# A nanobody against a DUF1828 protein, one change at a time

What is the target? It is a DUF1828 domain-containing protein from a Companilactobacillus species, and the sequence shown may be one domain of it.

Target sequence: MDNKEYFTFPFEVGPLNGVKLRSISDSGMTYISDEGKVVSKLVVSGISPTKIEECAAKFGVTFADQILSIKVNNSELKMGKDKILQTILILATSR

What does the binder start from? It is a nanobody, a single antibody domain that usually grips through three loops: CDR1, CDR2 and CDR3. Residues are numbered sequentially along each chain.

Starting binder sequence: DVQLVESGGGLVQPGGSLRLSCAASESFFRGNNMAWYRQGPGEQRELVAVIFDSLIDVYADSVKGRFTISRDNAKNMVYLLMSNLRPEDTAVYYCNRLGGEPWGQGTQVTVSS

A model of the two together, with the target as the first chain:
């Protein structure tokens, strides 16, 4: 079953004016992604892809193909959202 | 209906300290990530610090090492301990859920010699 949702966080932080995350649920798992949109803004603002990768790894978030994502069991949806938000917020507030 | 109230602001000299408090209703607070924001004169409201319900904390670079966010889940309270205050920290400080609405009236912090 393909269940698509968006989580929107309308706050300003660093180079970001709001954060929008896509989630897709399938077979008891949920995939949460910035769809590369947050990564793009971070890179344009001067944050290196190496720093993004290192920060993502600390929180168990995948950084691949210029996209931040995490895959979690449906019972861990809040944890997954929090980990990707923690990564984004740390990166957005570093300068 | 009042869902949160900020307090503890005031006038302080540079290098001074203040402790801000946020009292929230249980329904507003329970299970939510909480944050402090601030808005200086003529500026947009910016994120200052976040405390996740897991107790992981995150800080804006401008306040790292000087500010500490904490929460008391039993009392539905969020705190911001501000140390080594600078004139640039002058702002109205707001408590809220991370990315949330509605906003309270805030509490004014003024750092001036």
């Amino acid at each position: 079953m393909d269940n698509k949702e968006y989580f929107t966080f309308p706050f300003e932080v660093g180079p970001l004016n709001g954060v929008k995350l896509r989630s897709i649920s399938d077979s008891g798992m949920t995939y949460i992604s910035d769809e590369g949109k947050v990564v793009s803004k971070l890179v344009v603002s001067g944050i290196s892809p190496t720093k993004i990768e290192e920060c993502a790894a600390k929180f168990g978030v995948t950084f691949a193909d210029q996209i931040l994502s995490i895959k979690v069991n449906n019972s861990e949806l809040k944890m997954g959202k929090d980990k990707i938000l923690q990564t984004i917020l740390i990166l957005a507030t570093s300068r | 209906d009042v869902q949160l109230v900020e307090s503890g602001g005031g006038l302080v000299q540079p290098g001074g300290s203040l402790r801000l408090s946020c009292a929230a209703s249980e329904s507003f607070f329970r299970g939510n990530n909480m944050a402090w924001y601030r808005q200086g004169p003529g500026e947009q409201r910016e994120l200052v610090a976040v405390i996740f319900d897991s107790l992981i904390d995150v800080y804006a670079d401008s306040v790292k090492g000087r500010f500490t966010i904490s929460r008391d889940n039993a009392k539905n309270m969020v705190y911001l301990l501000m140390s080594n205050l600078r004139p640039e920290d002058t702002a109205v400080y707001y408590c809220n859920r991370l990315g949330g609405e509605p906003w309270g009236q805030g509490t004014q912090v003024t750092v001036s010699s």

How are the answers obtained? Both the structures and the binding outcomes are computed, by modelling interfaces and estimating how well they hold; nothing here is measured.

What does the site look like? One side is a target helix carrying Lys78, Asp82, Leu85, Gln86, Leu89 and Ile90. Beside it runs a stretch near the start of the target chain, with Phe9, Phe11, Glu12 and Val13. The surface is therefore largely greasy, with a few charged and polar groups. In the starting model, the binder's Phe52 lies against Asp82 and Gln86, Val58 against Leu89, and Leu98 against Phe11 and Leu89. Asn33 hydrogen-bonds to Asp82, and Asp53 forms a salt bridge with Lys78. From the framework, Leu47 adds contact with Val13 and Leu89.

Each variant below is compared with the working design, meaning the best one so far.

## 1. Glycine 31 to aspartate, phenylalanine 52 to tyrosine

If you have time, could you check for me whether changing glycine 31 to aspartate and phenylalanine 52 to tyrosine gives the target a stronger partner than the working design?

Prediction: No, a weaker one. In the working design, Gly31 in CDR1 only grazes the target's Lys78, while Phe52 in CDR2 rests against Asp82 and Gln86. The variant's modelled placement is too uncertain to read new contacts from. Tyrosine keeps the ring but adds a polar hydroxyl, which may suit this spot less well. The two changes come together, so neither can be blamed alone. The working design stays as it is.

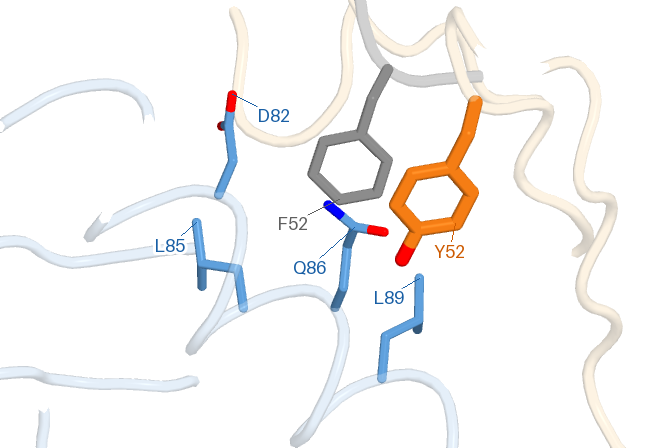
Close-up of phenylalanine 52 to tyrosine, old side chain gray and new one orange, with the target's Asp82, Leu85, Gln86 and Leu89 in blue. Here and below, any dashes link polar atoms that lie close in one sampled model; only those that persist from model to model count as bonds in the text.

## 2. Serine 54 to asparagine

Would serine 54 to asparagine tighten or loosen the grip on the target?

Prediction: Tighten it. Residue 54 sits in CDR2, and both the old serine and the new asparagine make only slight contact with the target's Gln86. Elsewhere in the model, the binder's Tyr37 now lies against Phe11. Asparagine is larger than serine and still polar, which may suit a place beside glutamine, but the contacts at 54 do not really explain the gain. Asparagine 54 is carried forward.

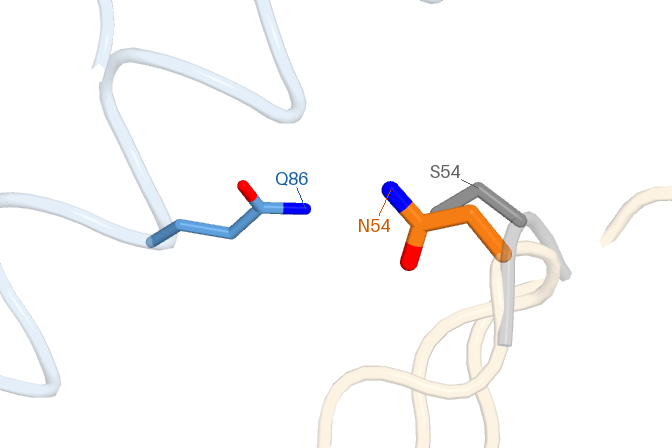
Close-up of serine 54 to asparagine, with the target's Gln86.

## 3. Valine 58 to isoleucine, glutamate 101 to serine

We are trying to decide which designs to keep, so may I ask whether the variant with valine 58 to isoleucine and glutamate 101 to serine should bind the target worse than the working design?

Prediction: No, it should bind better. Val58, in CDR2, touches the target's Leu89 and Thr93; Ile58 touches Leu89 and Ile90 instead. Residue 101, in CDR3, has no steady contact with the target before or after. The slightly larger greasy side chain plausibly suits the greasy pair it meets, though the model does not separate its effect from that of serine 101. Both changes join the working design.

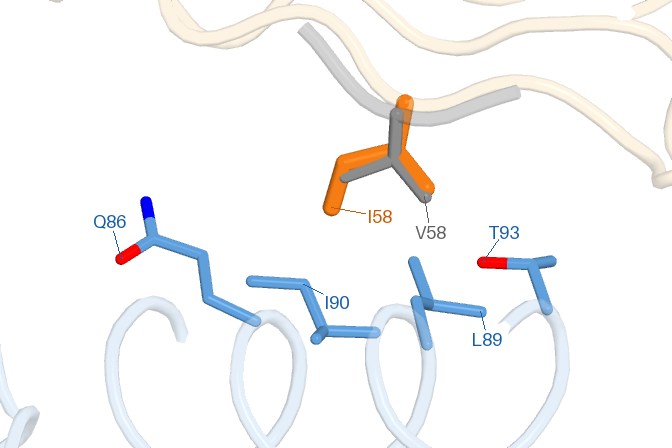
Close-up of valine 58 to isoleucine, with the target's Gln86, Leu89, Ile90 and Thr93.

## 4. Phenylalanine 52 to methionine

Is the phenylalanine 52 to methionine variant a stronger binder?

Prediction: No, it's a much weaker binder. Phe52 now nestles against the target's Asp82, Gln86 and Leu89. With methionine there, the model no longer settles on a trustworthy placement, so the new contacts stay unknown. Methionine is also greasy but has no aromatic ring, which suggests that greasiness alone is not enough here. Phenylalanine 52 stays.

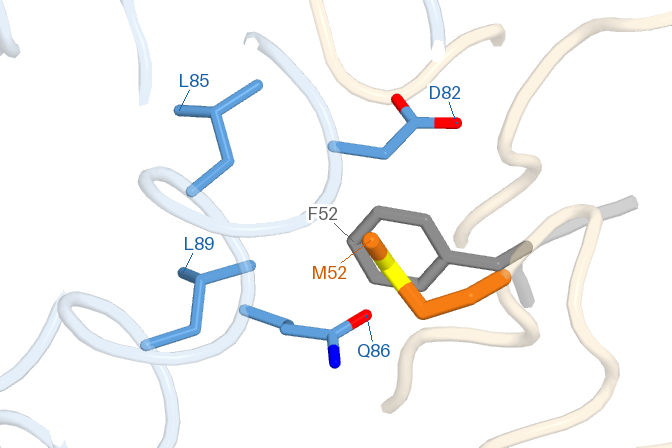
Close-up of phenylalanine 52 to methionine, with the target's Asp82, Leu85, Gln86 and Leu89.

## 5. Arginine 30 to serine

Should I expect arginine 30 to serine to leave binding to the target intact, or change it?

Prediction: Leave it intact, or very nearly. Arg30 is in CDR1 and has no steady contact with the target, and neither does Ser30. Swapping a long, positively charged side chain for a small neutral one therefore probably costs little because there is no contact to lose. With no gain to show, the change is not carried forward.

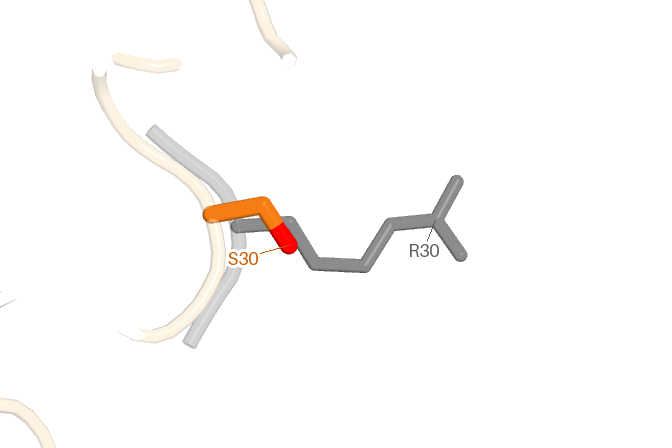
Close-up of arginine 30 to serine, with no target residue close enough to be drawn.

## 6. Phenylalanine 52 to methionine, isoleucine 56 to tryptophan

Does combining phenylalanine 52 to methionine with isoleucine 56 to tryptophan make this binder stickier to the target?

Prediction: No, far less sticky. Both residues are in CDR2. Phe52 lies against the target's Asp82, Gln86 and Leu89, and Ile56 brushes Gln86. The variant has no dependable modelled placement. Methionine 52 is already predicted to be very costly by itself, so its loss of the ring may account for much of this result. What tryptophan 56 does on its own remains unknown. The working design is unchanged.

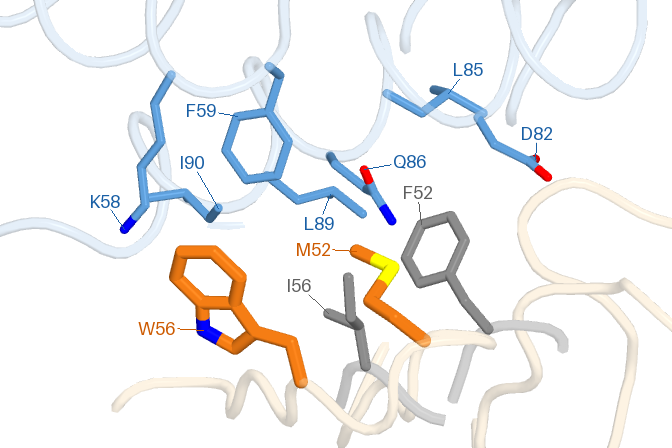
Close-up of phenylalanine 52 to methionine and isoleucine 56 to tryptophan, with the target's Lys58, Phe59, Asp82, Leu85, Gln86, Leu89 and Ile90.

## 7. Glycine 31 to glutamine, leucine 98 to phenylalanine

If you have time, could you check for me whether glycine 31 to glutamine with leucine 98 to phenylalanine gives the target a stronger partner than the working design?

Prediction: No, a much weaker one. In CDR1, residue 31 grazes the target's Lys78 either way. In CDR3, Leu98 meets Phe11, whereas Phe98 reaches Phe9, Phe11 and Leu85. Yet two hydrogen bonds vanish elsewhere: one between the backbones of the binder's Leu47 and the target's Glu12, and one from Lys64 to the backbone of Thr93. The bulkier ring may win local contact at its neighbors' expense, but the paired changes leave that unproven. Neither is kept.

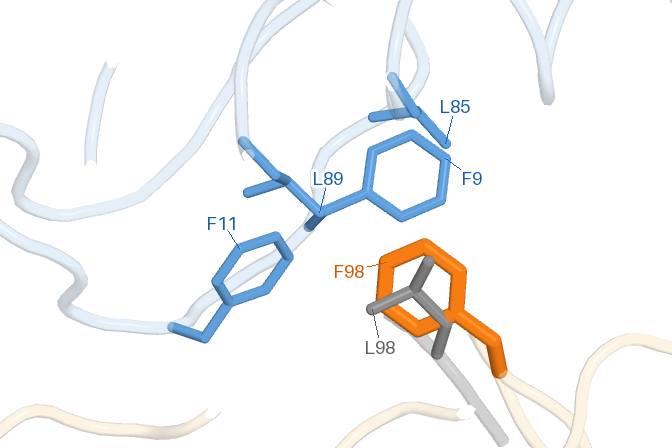
Close-up of leucine 98 to phenylalanine, with the target's Phe9, Phe11, Leu85 and Leu89.

## 8. Aspartate 57 to isoleucine

Would aspartate 57 to isoleucine tighten or loosen the grip on the target?

Prediction: Tighten it, by a large margin. Residue 57 is in CDR2, but neither the aspartate nor the isoleucine has a steady contact with the target. The one listed shift is a loss, as Phe52 no longer lies against Leu89. The change swaps a negative charge for a greasy side chain, but the contacts do not show why that should help so much. Isoleucine 57 enters the working design.

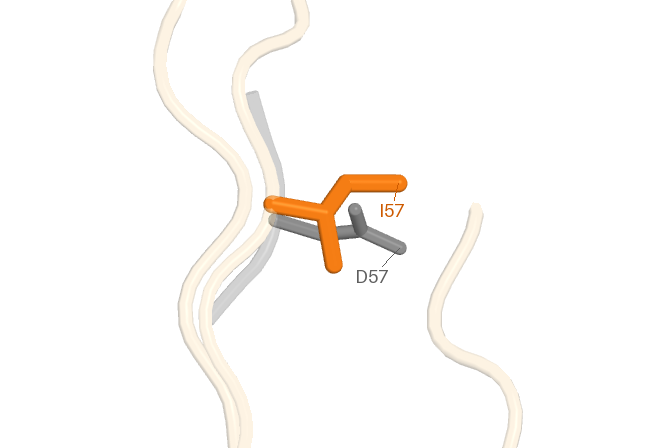
Close-up of aspartate 57 to isoleucine, with no target residue close enough to be drawn.

## 9. Asparagine 33 to leucine, valine 50 to tyrosine

We are trying to decide which designs to keep, so may I ask whether the variant with asparagine 33 to leucine and valine 50 to tyrosine should bind the target worse than the working design?

Prediction: Yes, much worse. Asn33, in CDR1, hydrogen-bonds to the target's Lys78 and Asp82, while Val50, in CDR2, has only a light touch on Leu89. The variant cannot be placed with confidence. Leucine's side chain cannot form hydrogen bonds, so losing those links is a likely part of the cost, although the larger tyrosine 50 may contribute too. Both original residues stay.

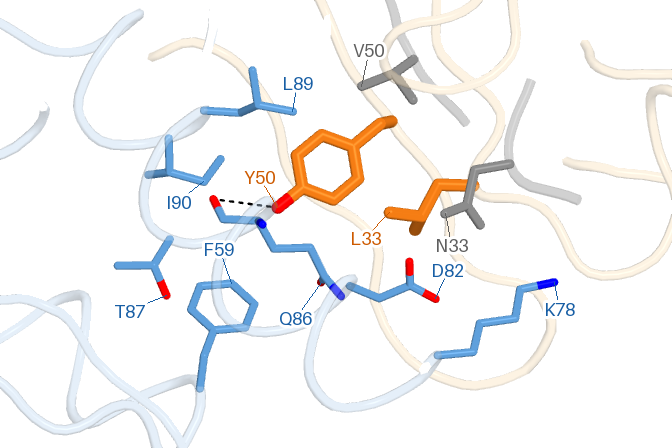
Close-up of asparagine 33 to leucine and valine 50 to tyrosine, with the target's Phe59, Lys78, Asp82, Gln86, Thr87, Leu89 and Ile90.

## 10. Isoleucine 56 to serine

Is the isoleucine 56 to serine variant a stronger binder?

Prediction: No, it's a weaker binder. Ile56, in CDR2, rests against the target's Gln86. Ser56 forms a hydrogen bond to that same glutamine, but the binder's Glu46 loses its contact with Glu12. Serine is smaller and more polar, so the new bond probably does not repay the lost greasy bulk. Isoleucine 56 remains.

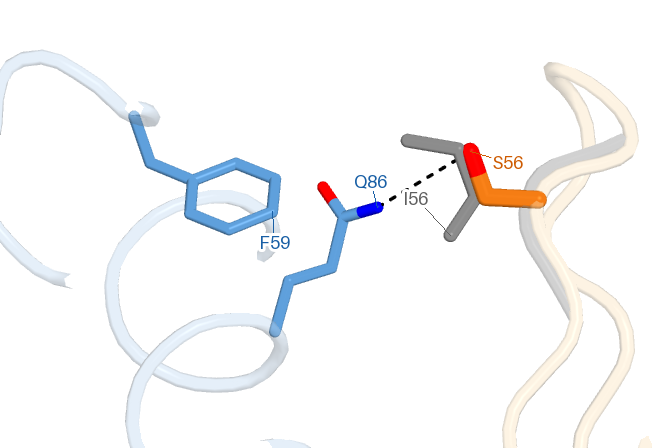
Close-up of isoleucine 56 to serine, with the target's Phe59 and Gln86.

## 11. Glycine 99 to arginine

Should I expect glycine 99 to arginine to leave binding to the target intact, or change it?

Prediction: Change it, much for the worse. Gly99, in CDR3, lightly touches the target's Thr8, Phe9 and Phe11, while Arg99 lies against Phe9. Phe52 regains Leu89, but Leu47 loses it, and the backbone hydrogen bond between the binder's Arg45 and the target's Glu12 disappears. A large charged side chain is probably a poor fit where glycine takes up almost no room. Glycine 99 is retained.

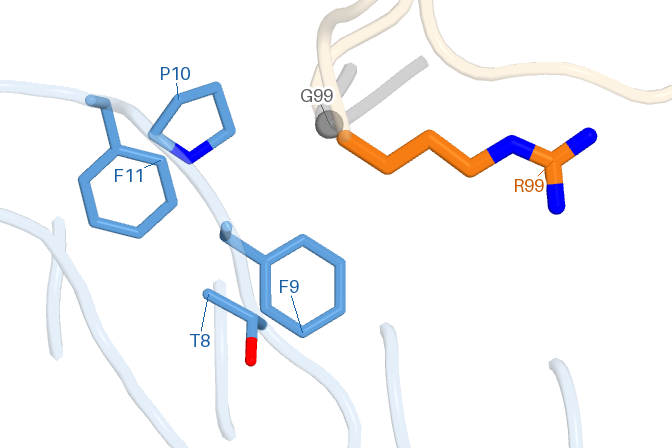
Close-up of glycine 99 to arginine, with the target's Thr8, Phe9, Pro10 and Phe11.

## 12. Isoleucine 58 to methionine

Does isoleucine 58 to methionine make this binder stickier to the target?

Prediction: No, far less sticky. Ile58, in CDR2, sits against the target's Leu89 and Ile90. Met58 keeps both and adds Gln86, and Phe52 picks up Leu89 as well. On contacts alone this looks like an improvement, so they do not explain the large predicted loss. More contacts need not mean a better interface. Isoleucine 58 stays.

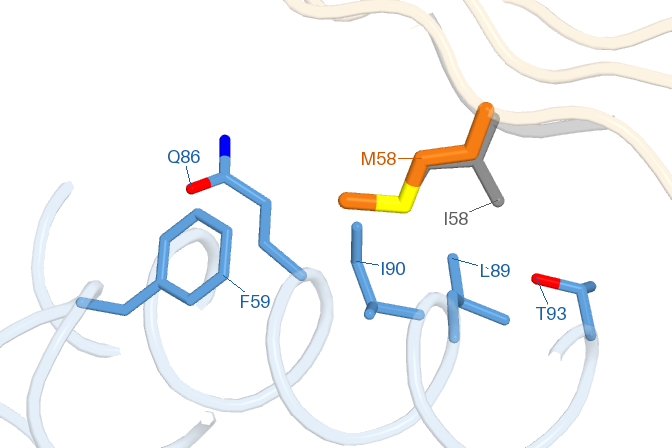
Close-up of isoleucine 58 to methionine, with the target's Phe59, Gln86, Leu89, Ile90 and Thr93.

## 13. Asparagine 54 to glutamate, glycine 99 to proline

If you have time, could you check for me whether asparagine 54 to glutamate with glycine 99 to proline gives the target a stronger partner than the working design?

Prediction: No, a weaker one. In CDR2, Asn54 just reaches the target's Gln86; Glu54 hydrogen-bonds to it but also brings a negative charge near Asp82. In CDR3, Gly99 skims Thr8, Phe9 and Phe11, while Pro99 sits firmly against Phe9, and Leu98 gains Leu85. Repulsion between the two acids may outweigh the gains, but the model does not say which change does the harm. Neither is adopted.

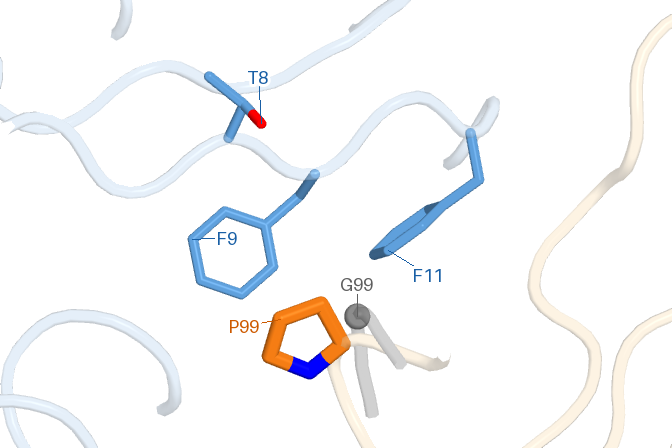
Close-up of glycine 99 to proline, with the target's Thr8, Phe9 and Phe11.

## 14. Leucine 98 to glutamate

Would leucine 98 to glutamate tighten or loosen the grip on the target?

Prediction: Loosen it. Leu98, in CDR3, lies against the target's Phe11. Glu98 leaves that contact for Phe9 and forms a salt bridge with Lys81, but its negative charge also comes near Asp82. Phe52 gains Leu85 and Ile58 gains Gln86. A charged side chain is probably a poor trade for a greasy one beside these phenylalanines, even with a salt bridge in return. Leucine 98 is kept.

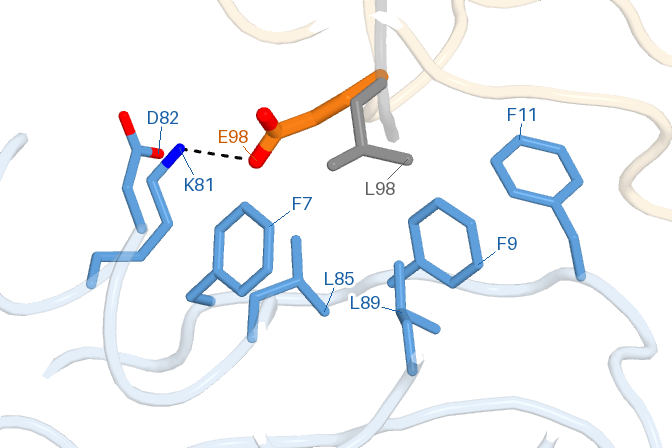
Close-up of leucine 98 to glutamate, with the target's Phe7, Phe9, Phe11, Lys81, Asp82, Leu85 and Leu89.

## 15. Phenylalanine 52 to lysine, asparagine 54 to tyrosine

We are trying to decide which designs to keep, so may I ask whether the variant with phenylalanine 52 to lysine and asparagine 54 to tyrosine should bind the target worse than the working design?

Prediction: Yes, much worse. Both residues are in CDR2, where Phe52 covers the target's Asp82 and Gln86 and Asn54 makes slight contact with Gln86. No reliable placement emerges for the variant. Lysine's positive charge could in principle attract Asp82, but it comes at the price of the greasy ring, a likely source of loss. Tyrosine 54 is not tested separately. The working design stands.

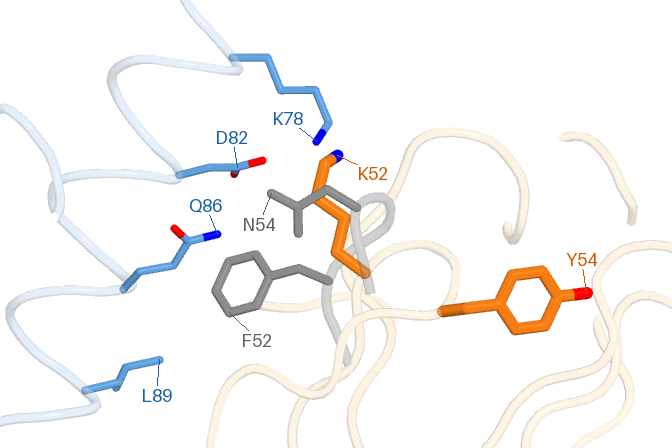
Close-up of phenylalanine 52 to lysine and asparagine 54 to tyrosine, the variant laid onto the earlier design's pose, with the target's Lys78, Asp82, Gln86 and Leu89.

## 16. Phenylalanine 52 to aspartate, tyrosine 59 to leucine

Is the variant with phenylalanine 52 to aspartate and tyrosine 59 to leucine a stronger binder?

Prediction: No, it's a much weaker binder. Phe52 again covers the target's Asp82 and Gln86, and Tyr59, also in CDR2, only brushes Thr93. The variant's position on the target is too doubtful to interpret. Aspartate removes the ring and would put a negative charge where the target already has one, which probably hurts. The share due to leucine 59 is unknown. Neither change is kept.

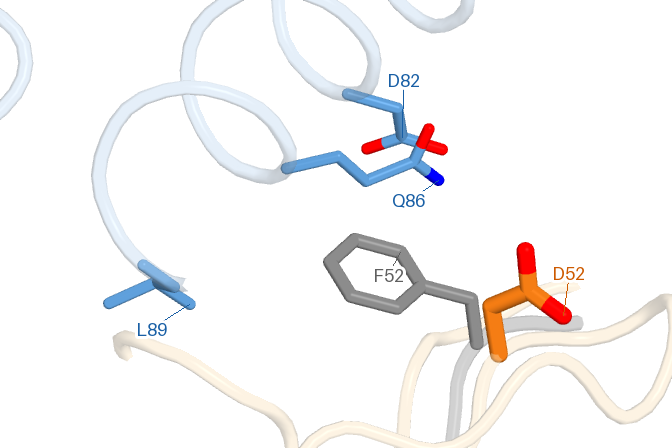
Close-up of phenylalanine 52 to aspartate, the variant laid onto the earlier design's pose, with the target's Asp82, Gln86 and Leu89.

## 17. Leucine 55 to glycine, isoleucine 56 to leucine

Should I expect leucine 55 to glycine with isoleucine 56 to leucine to leave binding to the target intact, or change it?

Prediction: Change it, for the better. Both residues are in CDR2. Residue 55 has no steady contact with the target before or after. Ile56 rests against Gln86, and Leu56 keeps that contact while adding Phe59. Two framework contacts go: Gln44's hydrogen bond to Asn17 and Glu46's contact with Glu12. Greasy contact with Phe59 may help, though glycine 55 could matter too. Both changes are carried forward.

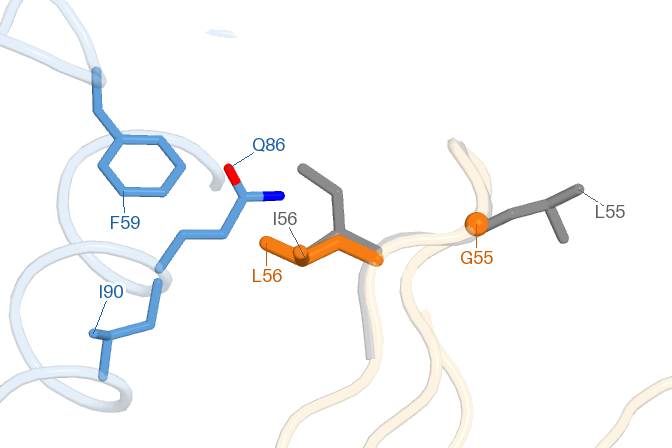
Close-up of isoleucine 56 to leucine and leucine 55 to glycine, with the target's Phe59, Gln86 and Ile90.

## The best design overall

Which design comes out ahead? It is the working design after variant 17, with asparagine 54, glycine 55, leucine 56, isoleucine 57, isoleucine 58 and serine 101. It is predicted to bind far better than the start, and its modelled interface is a confident one.

Final binder sequence: DVQLVESGGGLVQPGGSLRLSCAASESFFRGNNMAWYRQGPGEQRELVAVIFDNGLIIYADSVKGRFTISRDNAKNMVYLLMSNLRPEDTAVYYCNRLGGSPWGQGTQVTVSS

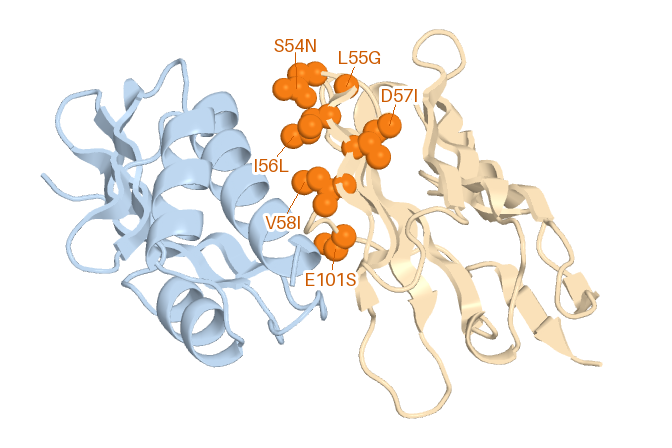
The whole final complex, target pale blue and binder pale orange, with the side chains that differ from the start as orange spheres.

## What this target wants from a binder

Which positions carry the interface? In the final model, CDR2 covers the target helix with Phe52, Leu56 and Ile58, while Leu98 in CDR3 meets Phe11. Asn33 and Asp53 handle the polar end at Lys78 and Asp82. The framework helps too: Leu47 reaches Phe11, Val13 and Leu89, and Lys64 hydrogen-bonds to the backbone of Thr93.

What does each position need? The predictions favor phenylalanine at 52, where every replacement loses, although only methionine is tried alone. They favor isoleucine at 58: methionine alone is much worse, while the gain over valine arrives together with serine 101. At 56 they favor a greasy side chain over serine, with leucine's advantage tied to glycine 55. Leucine suits 98, and glycine suits 99. Asparagine beats serine at 54, and isoleucine strongly beats aspartate at 57, for reasons the contacts do not reveal. Asparagine at 33 looks valuable for its hydrogen bonds, though it is only tested alongside a change at 50.

What should be avoided? The predictions speak against arginine at 99 and glutamate at 98, and they give reason for caution about extra negative charge near Asp82. They also warn against counting contacts: methionine 58 and phenylalanine 98 both touch more of the target, yet their variants are predicted to be much weaker.